Fitting a minibinder to a helix and strand on a folate pathway kinase

This site mixes nonpolar side chains with charged ones, so a binder has to cover the greasy parts while leaving the polar groups either a partner or access to water. The target was 2-amino-4-hydroxy-6-hydroxymethyldihydropteridine pyrophosphokinase from Bacteroidales, and the binder had 69 residues. All structures and binding outcomes here were computed, and none was checked by experiment.

Target sequence: MHTIYIALGSNLGEKEQNLIRAIKQIEKRIGQVIAQSAFIYTSPWGYESKNRFINAAIACTTQLSPEDLLLQTQLIEKKMGRTYYHKSGYEDRIIDLDILLYDDIEFNSKSLQIPHPLMCKRLFVLEPLVQIAADVVHPTQNKTILELFNEMNL

Starting binder: MIIAAIELFEGEFEVDIYEKDERYVLHLDFKEFKTKEEAEKYAIKYAKENGYKIKKIEGGFALEDLFKR

The starting model laid three binder strands against the target, with backbone hydrogen bonds joining binder R23 to target Y41 and binder V25 to target F39. In each round, a script made a substitution in the best design so far, called the reference.

Round 1 made D16M in the binder's second strand, and the modelled interface improved greatly. The aspartate had touched target I20 and formed a salt bridge with target K24, whereas methionine lay against target Q17 and I20. Binder F30 also reached target I20, and binder E14 settled against target R21 while losing its own bridge to K24. A flexible nonpolar chain probably suited the isoleucine better than a carboxylate, which is costly to strip of water. M16 was carried forward.

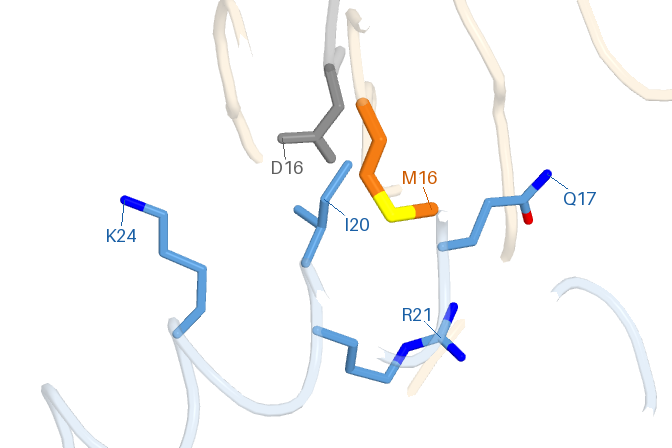
D16M is shown with target Q17, I20, R21 and K24, with the old side chain gray, the new one orange and target residues blue. These views use one predicted model apiece and draw its polar contacts as dashes; the text follows the consensus of the predictions, so the two can differ.

In round 2, H27N in the third strand was predicted to bind better. Both side chains touched target I20 and hydrogen-bonded to target Q36, but asparagine also met target F39. The smaller amide may have fitted more closely while still satisfying the polar partner. N27 joined the reference.

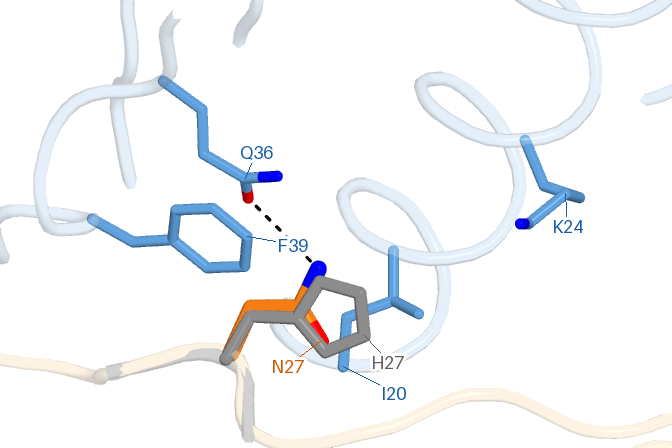
H27N is shown beside target I20, K24, Q36 and F39.

Round 3 tried F30H, farther along that strand, and the prediction stayed about the same. Histidine rested against target I20 and K24 as phenylalanine had, suggesting that either flat ring could cover this spot. The reference kept F30.

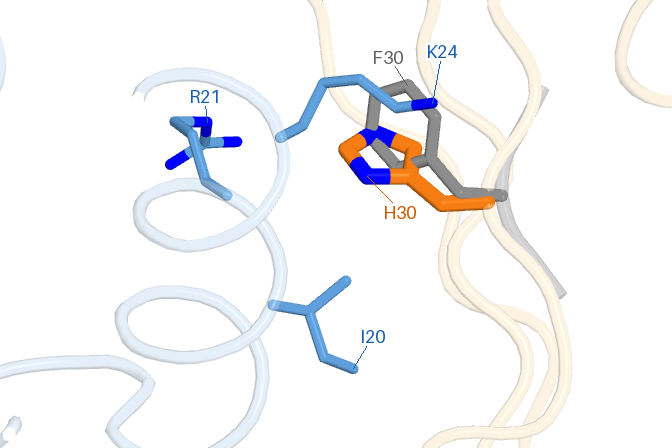
F30H appears with target I20, R21 and K24.

E22L, in the loop between the second and third strands, made little difference in round 4. The backbone hydrogen bond to target R52 disappeared and leucine found no lasting partner, while binder E10 gained contact with target K79. That hydrogen bond seemed dispensable here, but E22 stayed.

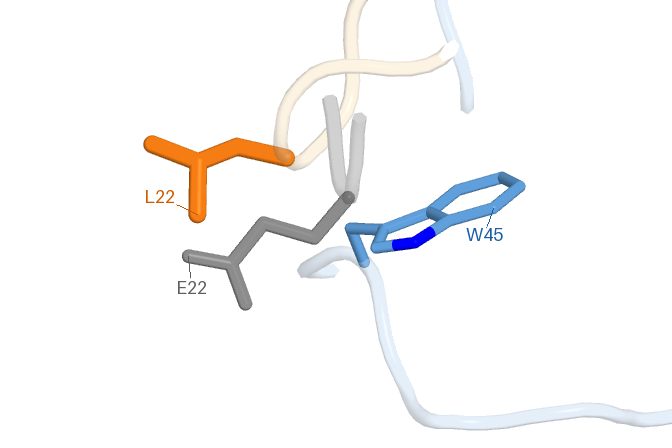
E22L is drawn with target W45.

With N27I in round 5, the modelled interface deteriorated sharply. Isoleucine still touched target I20 and F39 but could not hydrogen-bond to target Q36. Elsewhere, binder A5, E10 and E14 lost interactions with target Q17, K79 and R21, respectively. Binder Y24 gained a hydrogen bond to target E127, and binder E7 paired with target R21 while approaching the like charge of target E14. Replacing the amide with a branched hydrocarbon may have shifted how the whole binder sat. N27 was retained.

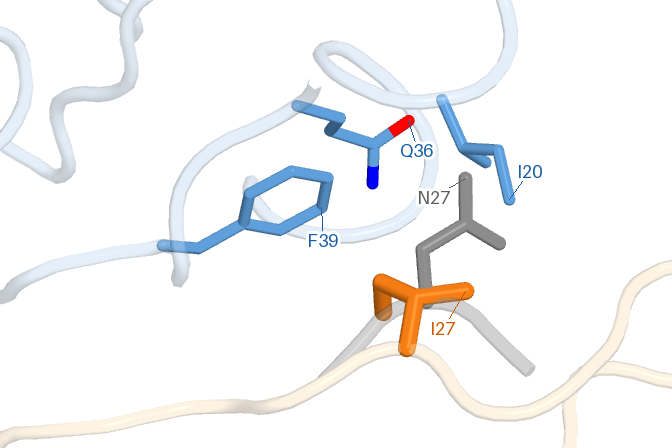
N27I is shown among target I20, Q36 and F39.

Round 6 introduced V25I in the third strand, which was predicted to bind worse. Isoleucine kept valine's contacts with target E16, F39, Y41 and I54, including the backbone hydrogen bond to F39, so the contacts did not explain the result. Perhaps the extra carbon crowded an already filled space. The binder kept V25.

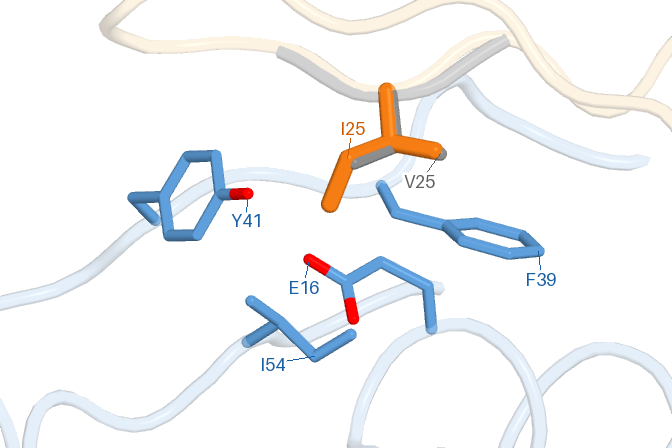
V25I appears with target E16, F39, Y41 and I54.

A5L, in the first strand, made the prediction far worse in round 7. Alanine had sat against target Q17, but the leucine variant could not be placed reliably on the target, leaving no new contacts to interpret. A shortage of room was a plausible cause, and A5 remained.

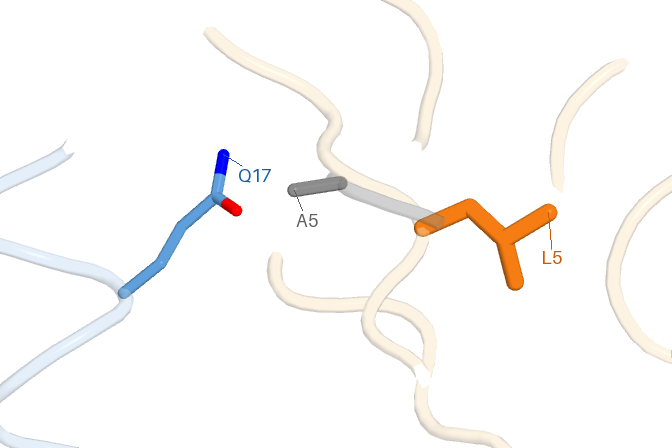
A5L is drawn with target Q17.

In round 8, E7A in the same strand improved the modelled interface. Glutamate had formed a salt bridge with target R21 in the starting model, but in the reference it only grazed target Q17 and R21, as did the new alanine. The contacts gave no clear reason for the gain, though removing a long, poorly paired acid may have reduced crowding or the cost of shedding water. A7 was carried forward with M16 and N27.

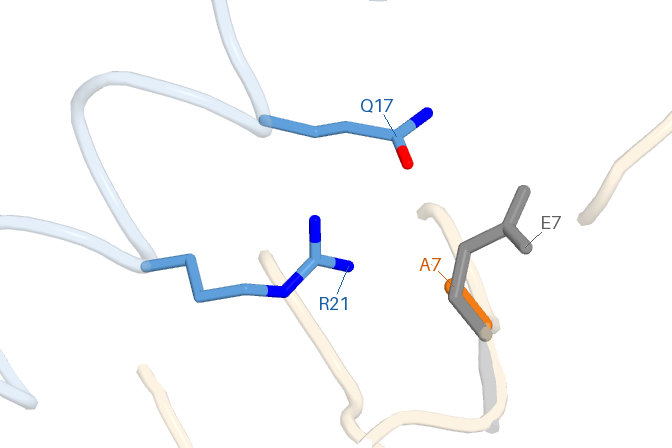
E7A is shown beside target Q17 and R21.

Round 9 tested E22I and left predicted binding essentially unchanged. The hydrogen bond to target R52 persisted, which made sense for a bond formed by the binder's backbone. The substitution was not kept.

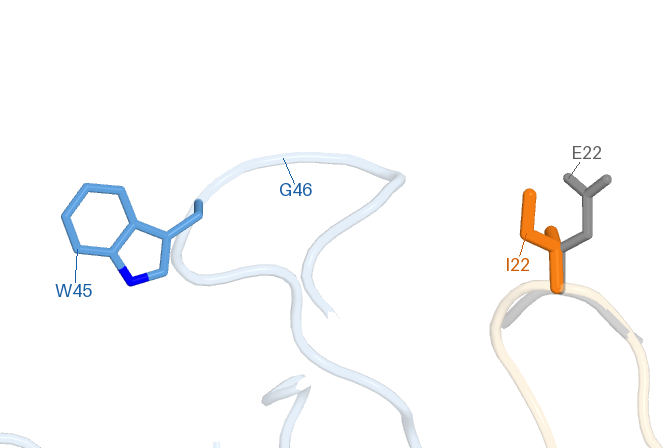
E22I appears with target W45 and G46.

The modelled interface deteriorated with A7H in round 10. Where alanine had only brushed the target, histidine hydrogen-bonded to target Q17. Binder Y18 also gained packing and a hydrogen bond with that glutamine, and binder M16 reached target R21. These additions apparently did not repay the cost of accommodating a larger polar side chain, so A7 stayed.

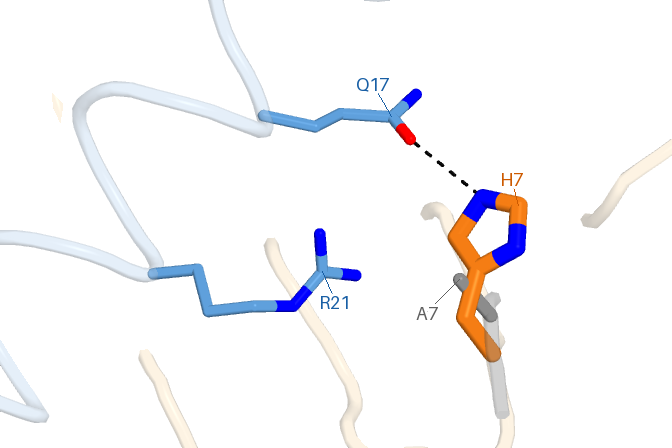
A7H is drawn with target Q17 and R21.

Round 11 placed E10Q in the loop after the first strand, with no appreciable change in the prediction. The salt bridge to target K79 gave way to glancing contact with target Q25 and K79. Water competes well for exposed charges, which may be why the bridge counted for little. The reference retained E10.

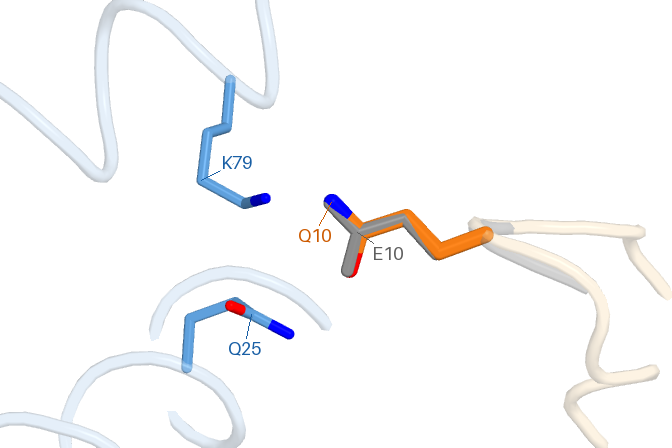
E10Q is shown with target Q25 and K79.

F9D, in the first strand, was predicted to bind worse in round 12. Phenylalanine had spread across target R21, Q25 and M80. Aspartate kept only the arginine, adding a salt bridge to it, while binder E14 lost its packing there. The new charge pair was probably a poor exchange for the ring's broad coverage, and F9 was kept.

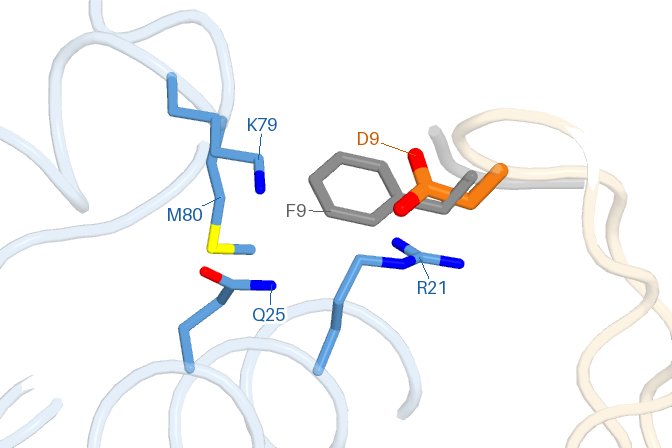
F9D appears among target R21, Q25, K79 and M80.

In round 13, E10A left the modelled interface about level. Alanine lost the salt bridge and scarcely reached target K79, although binder F9 gained contact with that lysine. Together with the glutamine result, this suggested that the charge was optional. The reference did not change.

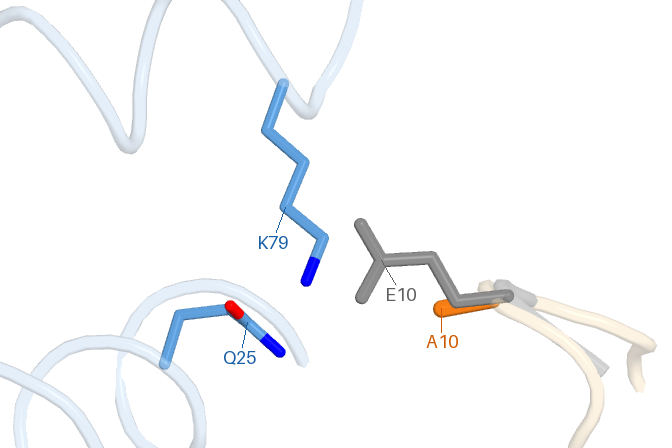
E10A is drawn beside target Q25 and K79.

Round 14 brought M16R, and predicted binding became much worse. Arginine still touched target I20 but lost methionine's contact with target Q17. Binder E14 stopped packing against target R21, and binder E32 lost its salt bridge to target K28. A positive charge was probably unwelcome near target R21 and K24. Since aspartate had also fared much worse than methionine, the position seemed to prefer a nonpolar chain to either charge. M16 stayed.

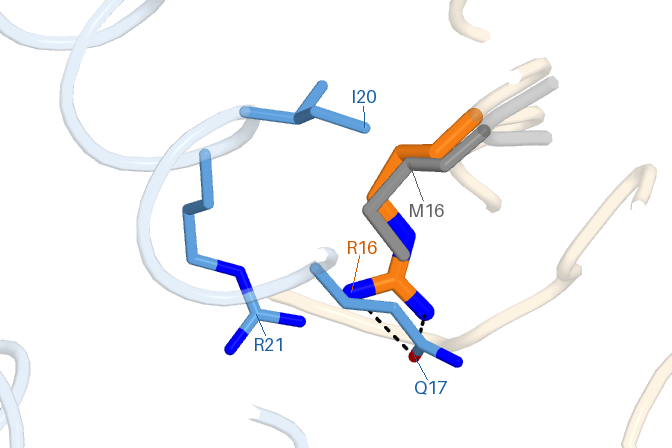
M16R is shown with target Q17, I20 and R21.

Y24T, in the third strand, was roughly neutral in round 15. Tyrosine had leaned on target I40, while threonine only skimmed target F39 and Y41. The ring apparently contributed little, though the reference kept it.

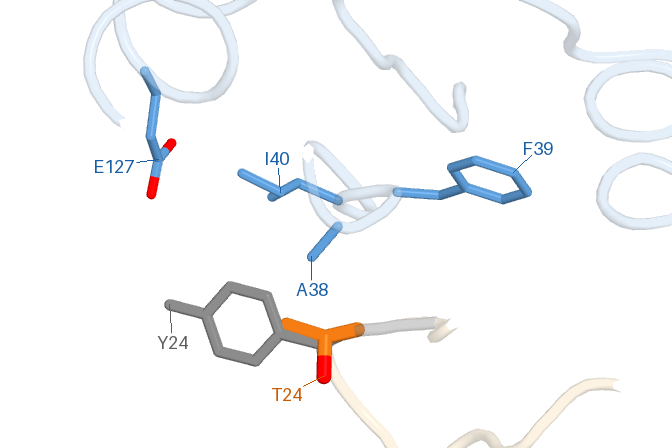
Y24T appears with target A38, F39, I40 and E127.

The prediction held steady in round 16 with Y18F in the second strand. Both rings lay against target E16 and I20, suggesting that the hydroxyl was unnecessary. Y18 remained in the binder.

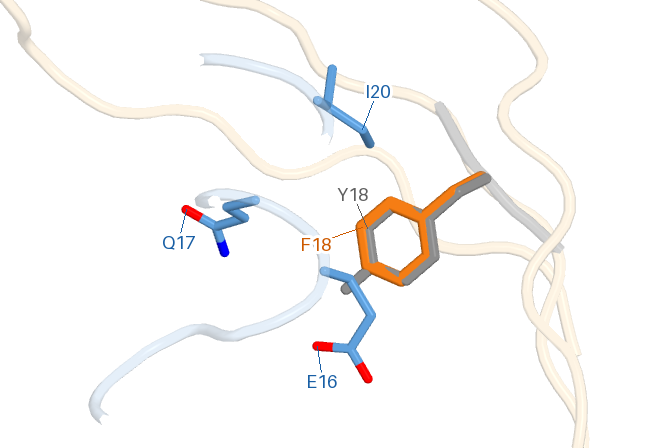
Y18F is drawn with target E16, Q17 and I20.

Round 17 made E22D, and the modelled interface was much as before. The shorter acid preserved the backbone hydrogen bond to target R52. As with leucine and isoleucine, the choice of side chain seemed to matter little, and E22 was retained.

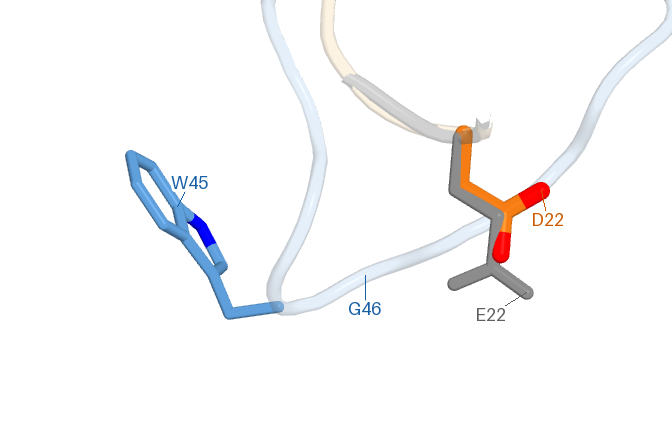
E22D is shown with target W45 and G46.

In round 18, A5Y was predicted to bind worse. Tyrosine maintained the contact with target Q17, binder Y18 gained packing and a hydrogen bond there, and binder M16 met target R21. The added contacts did not explain the decline, but the leucine and tyrosine results both fitted a preference for a small residue. A5 stayed.

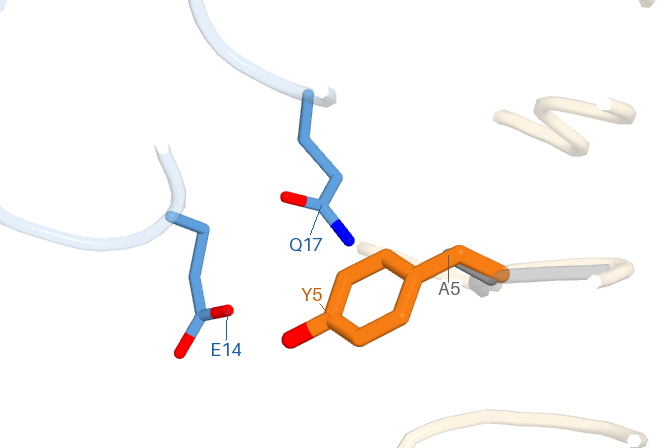
A5Y appears beside target E14 and Q17.

With F30K in round 19, the modelled interface deteriorated severely. Lysine touched target I20 and K24 just as phenylalanine had, so the partners alone did not account for it. Given that histidine had been tolerated, likely causes were the loss of a flat ring, a positive charge beside target K24, or both. F30 was kept.

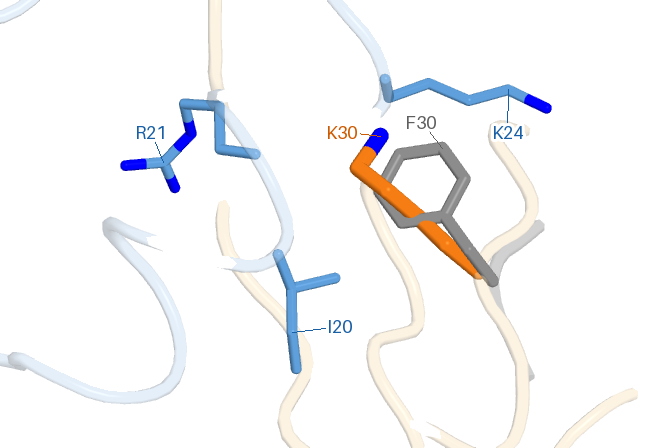
F30K is drawn with target I20, R21 and K24.

The best design overall was the reference from round 8, carrying E7A, D16M and H27N. Its interface was modelled with confidence, and it was predicted to bind far better than the start.

Final binder: MIIAAIALFEGEFEVMIYEKDERYVLNLDFKEFKTKEEAEKYAIKYAKENGYKIKKIEGGFALEDLFKR

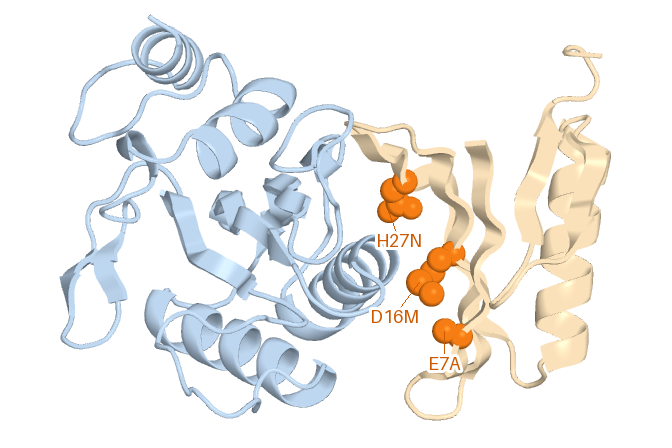
The whole final complex is shown with the target pale blue, the binder pale orange and the side chains that differ from the start as orange spheres.

Taken together, the predictions favored uncharged cover around target I20: methionine at binder position 16, a ring at 30, and at 27 a compact polar residue able to hydrogen-bond to target Q36. They also favored phenylalanine at binder position 9 across target R21, Q25 and M80, valine at 25, and alanine at 5 and 7, near target Q17. Either ring tested served at binder position 18, and positions 10, 22 and 24 tolerated the changes tried. The backbone pairing with target F39 and Y41 persisted, as did the salt bridges from binder E14, K20 and R23 to target R21, E16 and E127, respectively, although their importance was never isolated. The predictions argued against charge at binder positions 9, 16 and 30, extra bulk at 5, 7 and 25, and a branched hydrocarbon at 27, even when such a change added contacts.